# Designing a minibinder for an SMI1/KNR4 family protein

The target is a bacterial SMI1/KNR4 family protein.

Target sequence: MLSLKNGFYAFESALHVFPYKSAEGFMDITLWNASSTWKAFYKDDNLPFFFAEDVFGFQFGVKDGEVVSFDPETGESTFFSKSIESWAEKILNDYNLHTGYKLAHDWQLLNGHLSEGKRLVPIQPFVLGGAFDLANLKGQYAVDAMRFRASLANQIKGLEDGTTVKLKVS

Starting binder sequence: VPEVNLPNEFFDEDFAESMPNLDFSSDDGEVVYREYRDGRLHFDVILKLPRPEDIEGIDPADLEGLSPAERVRAAREARLR

Backbone model:
């Protein structure tokens, strides 16, 4: 995969595949997976190795030889495919679902190009009931978003459905 | 009431421009404090963690026993597919 193309964006920025060794100022796959970039914020020693992300910042990673999808708001991984090849096939078979293409397209028609290094992050987190809709999406830098989401995930883990919480943003 | 403390550096200058319209003003949340100071937004929201019946477009029975992440994936699928 990387030997044929070293990092790319596809589907109007909806899919981002991280490069191996990027030009200065760009995030490469080694830096993205370095503990201090954002992974340490999840306090989980067993996170996958991440190679791509959809427009909402869900990560695609490799764990135990398989591809998983990682939900940044919960820190949970879900099986996606058996291999990188089948991952690519699955993306192509339903790219709107798996990348968020239509929302990425429509957002950029209204707001201009989504800048390199940014993803469409919900104002109200999806895990807290935020909708997959234009009104709930804002462009934010991917590293900042992952760090914020890790803090959210850590603090809501284990809370029961229907629990009233006070979100303090300061 | 449990407090979830989130850093405000996520809410940058571009987000601050939308401050007058920022709220979780649906039935799902209530902004109970808002202050802009030192170039950053500070705010508090009272909300309930979603139950299966709170998730639009999906039969609550289909969400029973699913993790929060699995429920988000179901909501995504219902909306995007």
């Amino acid at each position: 995969m990387l030997s044929l193309k070293n990092g790319f964006y596809a589907f109007e920025s909806a899919l981002h595949v991280f490069p191996y060794k990027s030009a200065e100022g760009f995030m490469d796959i080694t830096l993205w997976n370095a503990s201090s970039t954002w992974k340490a914020f999840y306090k989980d020693d067993n996170l996958p190795f991440f190679f791509a992300e959809d427009v909402f910042g869900f990560q695609f990673g490799v764990k135990d030889g398989e591809v998983v999808s990682f939900d940044p708001e919960t820190g949970e991984s879900t099986f996606f495919s058996k291999s990188i090849e089948s991952w690519a096939e699955k993306i192509l078979n339903d790219y709107n679902l798996h990348t968020g293409y239509k929302l990425a397209h429509d957002w950029q028609l209204l707001n201009g190009h989504l800048s390199e290094g940014k993803r469409l992050v919900p104002i109200q987190p999806f895990v807290l009931g935020g909708a997959f809709d234009l009104a709930n999406l804002k462009g934010q830098y991917a590293v900042d978003a992952m760090r914020f989401r890790a803090s959210l995930a850590n603090q809501i883990k284990g809370l029961e459905d229907g629990t009233t919480v006070k979100l303090k943003v300061s | 009431v449990p407090e979830v403390n989130l850093p405000n550096e996520f809410f940058d200058e571009d987000f601050a421009e939308s401050m007058p319209n920022l709220d979780f003003s649906s039935d799902d949340g209530e902004v109970v404090y808002r202050e802009y100071r030192d170039g950053r937004l500070h705010f508090d929201v009272i909300l309930k963690l979603p139950r299966p019946e709170d998730i639009e477009g999906i039969d609550p029975a289909d969400l029973e026993g699913l993790s929060p992440a699995e429920r988000v994936r179901a909501a995504r699928e219902a909306r995007l597919r």

Every structure and binding outcome here is a computed prediction; nothing has been measured.

## 1. P68A and R81W

The binder with P68A and R81W is predicted to bind about as well as the starting design, which remains the baseline. In the binder's second helix, Ala68 only grazes target Thr74, Glu76 and Val127, as proline did. At the C-terminus, tryptophan gives up arginine's salt bridge to target Asp94, so that charge pair appears dispensable.

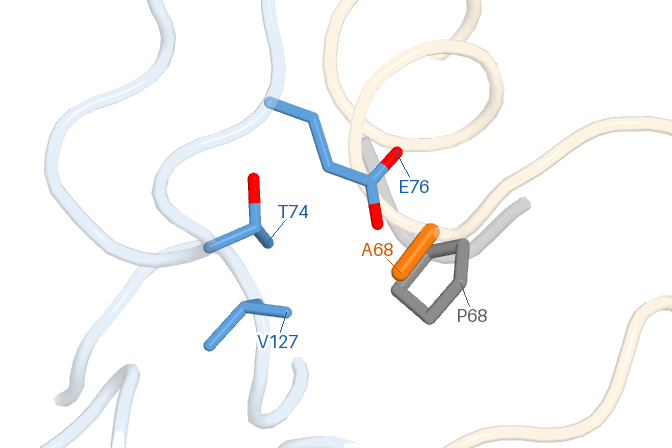
P68A beside target Thr74, Glu76 and Val127, with the old side chain gray, the new one orange and target residues blue. Throughout, dashed lines are the polar contacts of just the one model drawn; a bond that most other predictions lack is treated as absent in the text.

## 2. L41V and L47Q

For the L41V, L47Q mutant, predicted binding is on par with the baseline, which stands. Both changes lie in the binder's third strand. Residue 41 hardly reaches the target either way. Gln47 trades packing on target Val165 for packing on Leu128 and hydrogen bonds to Gln124 and the Leu128 backbone. Its backbone still pairs with Val165, perhaps explaining why a polar side chain is tolerated.

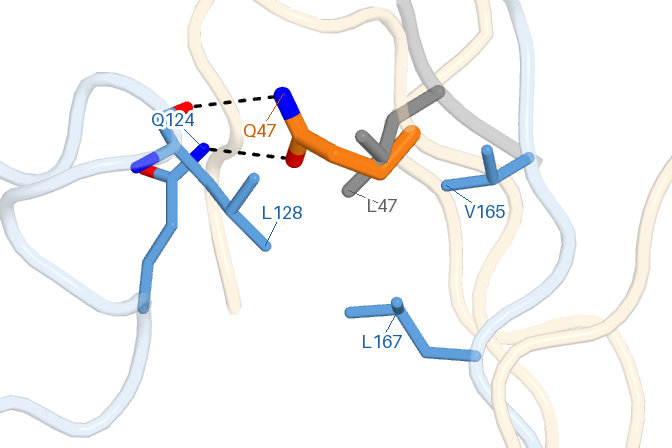
L47Q with target Gln124, Leu128, Val165 and Leu167.

## 3. P68G and R73P

Versus the baseline, P68G with R73P binds worse in the model and is dropped. Binder Arg73 hydrogen-bonded to target Ser69 and Thr78, whereas neither new residue holds a steady contact. Glycine and proline also tend to destabilize helices, so the second helix itself may suffer.

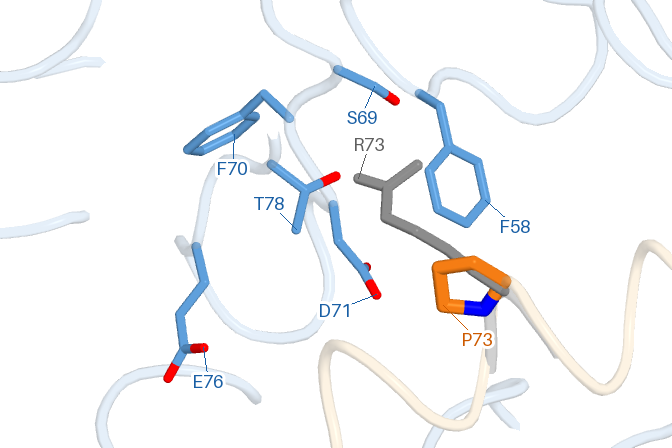
R73P near target Phe58, Ser69, Asp71, Glu76 and Thr78.

## 4. L6A and D44N

L6A with D44N seems to leave predicted affinity intact, and the baseline stays. In the binder's first strand, Ala6 loses target Ser151 and Leu152 but keeps Phe148, Val169 and its backbone pairing. In the third strand, Asn44 loses aspartate's salt bridges to target Lys166 and Lys168. Binder Glu3 now pairs with Lys166, which may compensate.

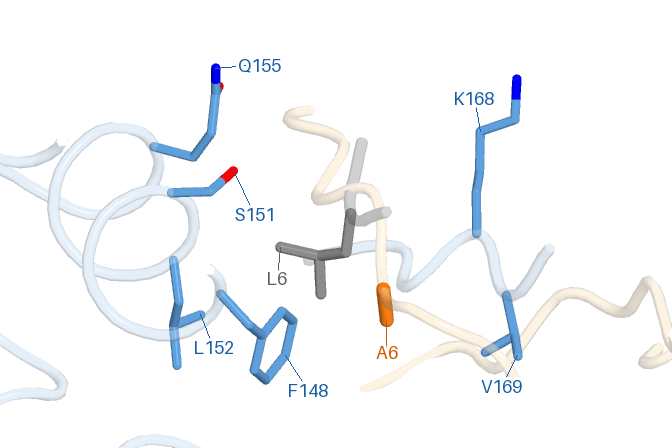
L6A with target Phe148, Ser151, Leu152 and Val169.

## 5. L47M and R51Q

The binder with L47M and R51Q is a comparable predicted hit, and neither change is kept. Met47 packs on target Leu128 instead of Val165 and Leu167, again preserving the backbone pairing. Loop residue Gln51 rests on target Asp161 and Gly162 as arginine did, suggesting that this contact needs no charge.

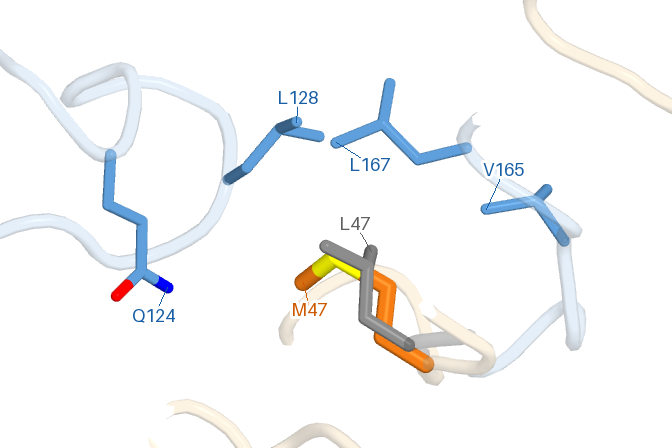
L47M with target Gln124, Leu128, Val165 and Leu167.

## 6. F10W and L49I

For the F10W, L49I mutant, predicted binding is stronger, making it the new baseline. The larger ring of loop residue Trp10 retains packing on target Val121, Gln140, Ala145 and Phe148 and adds Asp144, though a backbone hydrogen bond to Gln140 goes. At the end of the third strand, Ile49 exchanges target Val165 for Glu160 and Asp161. Extra buried surface or isoleucine's preference for strands could be responsible.

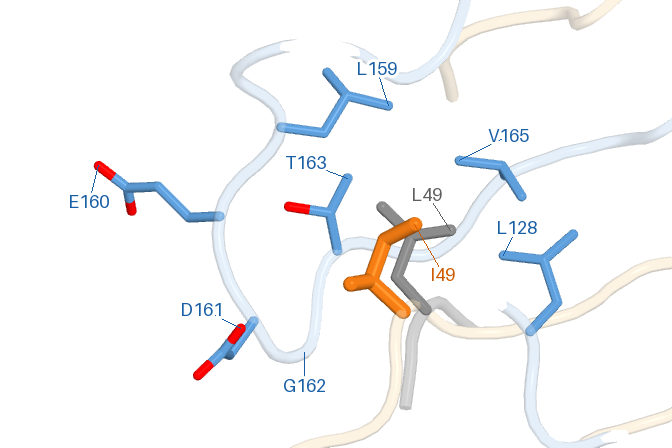
L49I beside target Leu159 through Thr163, and Val165.

## 7. V45A and P52Q

Versus the baseline, V45A with P52Q is predicted to bind worse and is set aside. Ala45 keeps its backbone bond to target Leu167 but no longer packs against it. Loop residue Gln52 loses proline's faint touch on target Asp161. Alanine favors strands less than valine does, so a less stable third strand is one possible cause.

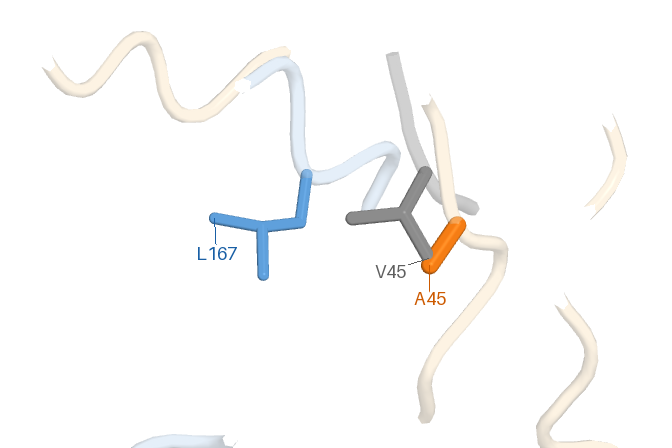
V45A beside target Leu167.

## 8. V4S and F15M

V4S with F15M seems to diminish predicted affinity, so the baseline holds. Binder Val4 packed on target Gln155 and Leu167; serine leaves only backbone hydrogen bonds. In the first helix, Met15 retains target Ile123 but loses phenylalanine's contact with Lys138. Either loss of nonpolar packing could account for the decline.

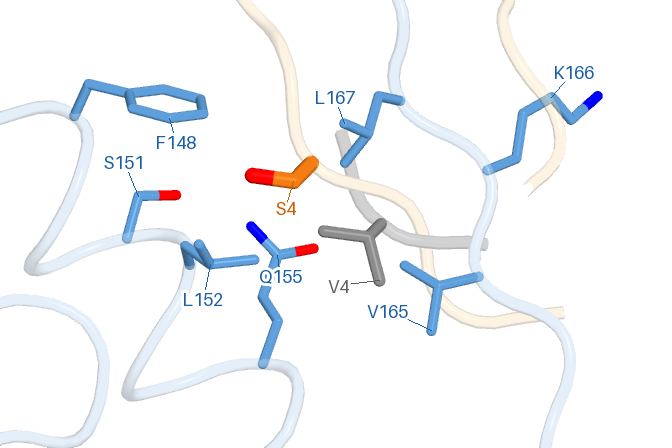
V4S with target Leu152, Gln155, Lys166 and Leu167.

## 9. L22Y and V45I

The binder with L22Y and V45I is a stronger predicted hit and becomes the baseline. Loop residue Leu22 had no steady contact, but tyrosine packs on target Ile123, Gln124 and Asn136 and hydrogen-bonds to Asn136. This added patch is a plausible source of the gain. Ile45, like alanine, loses packing on target Leu167, so that contact alone cannot explain the results at 45; strand preference may matter more.

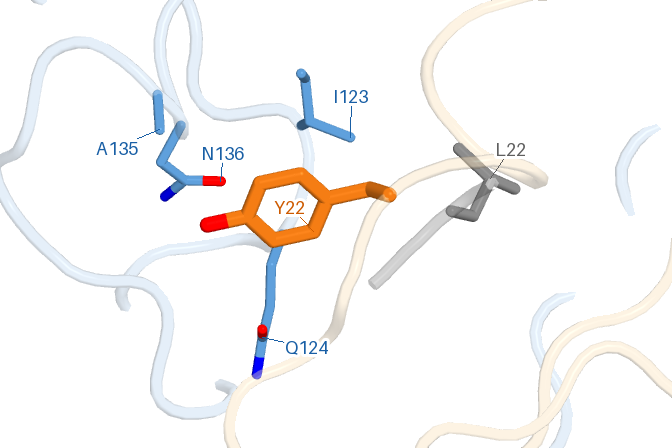
L22Y with target Ile123, Gln124, Ala135 and Asn136.

## 10. N8R and K48L

For the N8R, K48L mutant, predicted binding is much weaker, and it is discarded. Just past the first strand, Arg8 touches target Ser170 but loses asparagine's backbone bond to it and its packing on Val169. Nearby, binder Leu6 loses Ser151 and Val169. In the third strand, Leu48 gains packing on target Thr164, apparently too little to offset the disturbance.

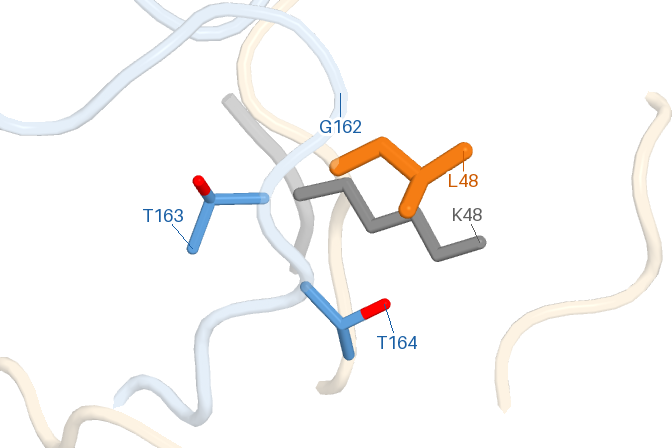
K48L beside target Gly162, Thr163 and Thr164.

## 11. N5V and D12G

Versus the baseline, N5V with D12G binds far worse in the model and is dropped. First-strand Val5 keeps a backbone bond to target Gln155 but loses the one to Ser151. Binder Asp12 formed a salt bridge with target Lys118 and a backbone bond to Gln140; glycine does neither and may loosen the loop.

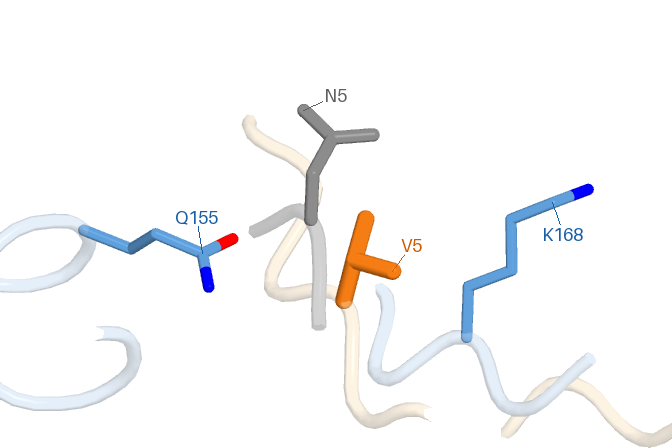
N5V with target Gln155 and Lys168.

## 12. Y22F and A69G

Y22F with A69G seems to preserve predicted affinity, and the baseline is unchanged. Phe22 lacks the hydrogen bond to target Asn136 but keeps tyrosine's packing and adds Ala135, suggesting that the ring matters more than the hydroxyl. In the second helix, Gly69 only brushes target Asp71, Thr74 and Glu76, where alanine packed.

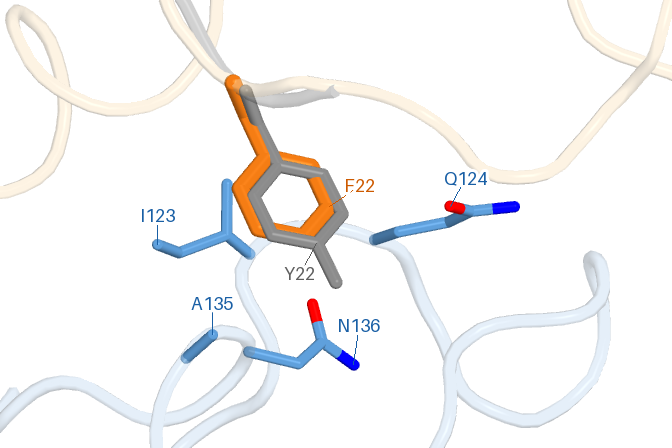
Y22F with target Ile123, Gln124, Ala135 and Asn136.

## 13. D44E and A75V

The binder with D44E and A75V is a much weaker predicted hit and is not kept. The longer Glu44 shifts its salt bridge from target Lys168 to Lys166. In the second helix, Val75 packs on target Phe132, which alanine scarcely reached. These contacts do not explain so large a drop, especially as Asn44 was tolerated, though valine is a poorer helix former than alanine.

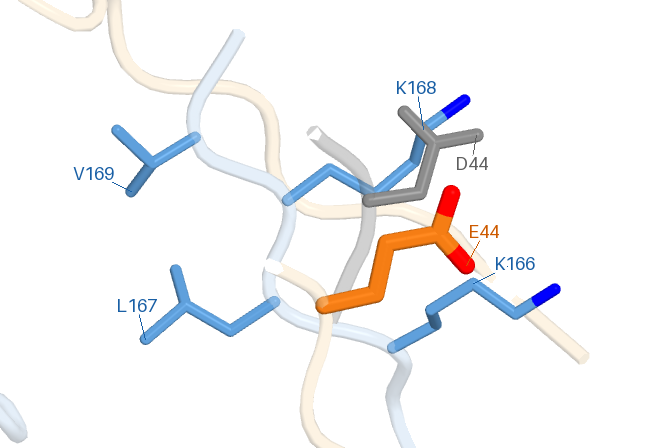
D44E with target Lys166, Leu167, Lys168 and Val169.

## 14. M19F and R71K

For the M19F, R71K mutant, predicted binding matches the baseline, which stays. Both changes preserve the chemistry: Phe19 in the first helix still packs on target Ile123, and Lys71 in the second still forms a salt bridge with target Asp161.

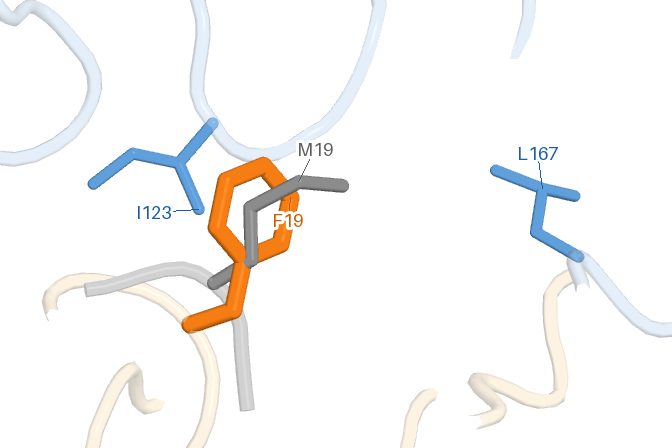
M19F with target Ile123 and Leu167.

## 15. N8L and F11I

Versus the baseline, N8L with F11I is predicted to bind better, and both changes carry forward. Unlike arginine, Leu8 preserves the backbone bond to target Ser170. Ile11, in the same loop, stays on target Phe148. Both lose packing on Val169, so their own contacts do not explain the gain. The loop may settle better, as binder Pro7 gains target Ser151 and Trp10 regains Asp144.

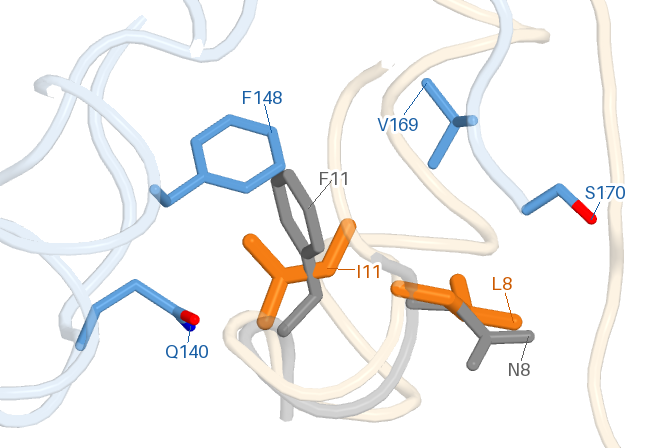
F11I and N8L with target Gln140, Phe148, Val169 and Ser170.

## 16. M19S and S26M

M19S with S26M seems to diminish predicted affinity sharply, and the baseline holds. Small, polar Ser19 loses methionine's packing on target Ile123. Loop residue Met26 packs on Ile123 and Gln124, where serine barely reached Gln124, yet does not rescue the mutant. Since phenylalanine was tolerated, position 19 probably needs nonpolar bulk.

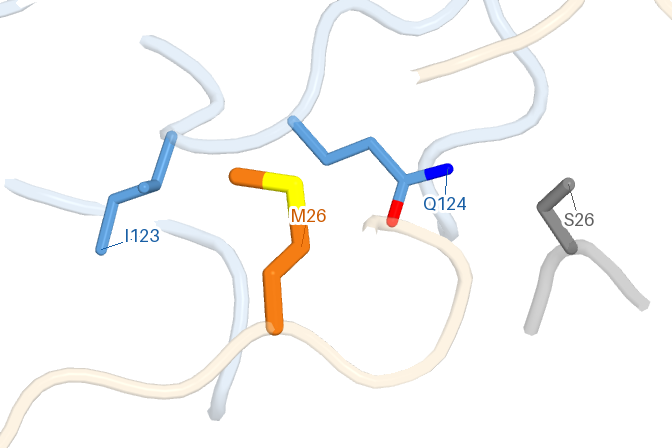
S26M with target Ile123 and Gln124, the old binder superimposed on the new pose.

## 17. P7A and I49L

The binder with P7A and I49L is a weaker predicted hit and is set aside. First-strand Ala7 replaces proline's packing on target Ser151 with a backbone bond to Gln155. Leu49 keeps its backbone pairing but packs on target Leu159 instead of Asp161, Thr163 and Val165. This agrees with mutant 6 in favoring isoleucine, although neither mutant isolates that change.

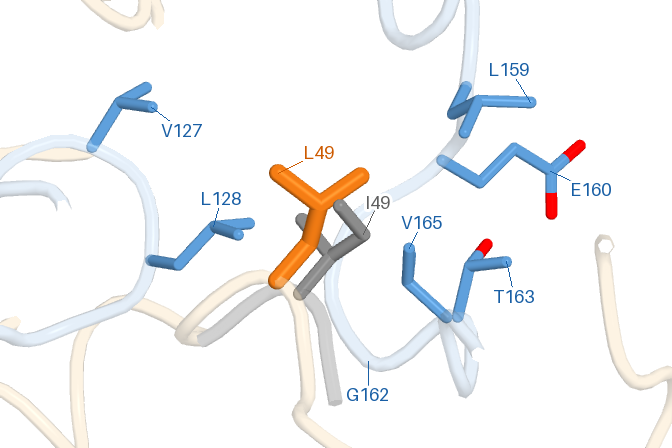
I49L with target Leu159, Gly162, Thr163 and Val165.

## 18. M19A and Y22E

For the M19A, Y22E mutant, predicted binding is far weaker, and the baseline stands. Neither new residue holds a steady contact: Ala19 leaves target Ile123, and Glu22 abandons Ile123, Gln124 and Asn136. Short or charged side chains seem poorly suited to covering this patch.

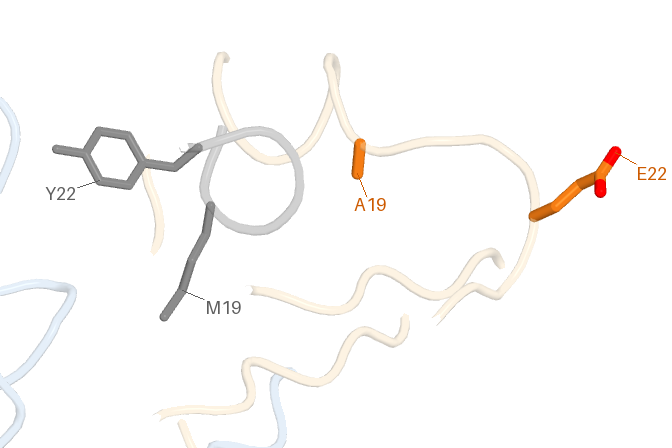
Y22E and M19A, with the old binder superimposed on the new pose and no target residue close enough to draw.

## What this target wants from a binder

The best design is mutant 15, carrying N8L, F10W, F11I, L22Y, V45I and L49I. It is predicted to bind far better than the start, with a confidently modelled interface.

Final binder sequence: VPEVNLPLEWIDEDFAESMPNYDFSSDDGEVVYREYRDGRLHFDIILKIPRPEDIEGIDPADLEGLSPAERVRAAREARLR

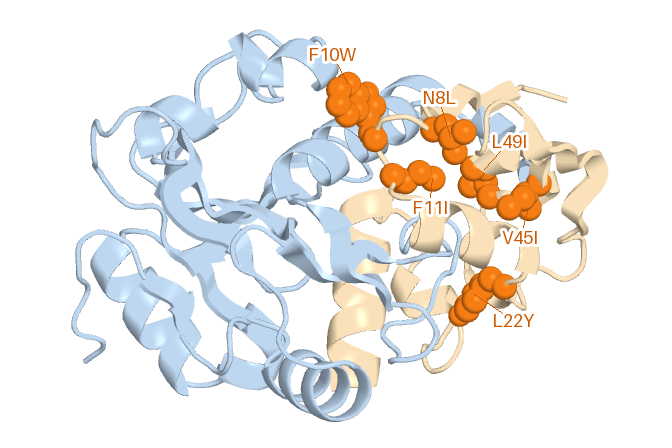
The final complex, with the target pale blue, the binder pale orange and side chains that differ from the start as orange spheres.

The predictions favor backbone pairing of binder residues 2–8 and 43–49 with the target strand from Gly162 to Ser170, supported by branched nonpolar side chains such as Val4, Leu8, Ile45 and Ile49. They also favor Trp10 and Ile11 against target Phe148, and Phe15, a bulky nonpolar residue at 19 and an aromatic ring at 22 around target Ile123. Positions 47 and 51 accept some variety.

The binder's second helix supplies another anchor. Val72 and Leu80 pack on nonpolar target residues, while Arg71, Arg76 and Arg79 pair with target Asp161, Asp54 and Asp133. Lysine also serves at 71; the others in this group are untested.

The predictions disfavor small residues at 4, 19 and 45, glutamate at 22, proline at 73, and changes that disrupt the backbone bonds at 8 and 12. They also advise caution with Val5, Glu44, Leu48 and Val75. Because changes always come in pairs, these preferences remain inferences.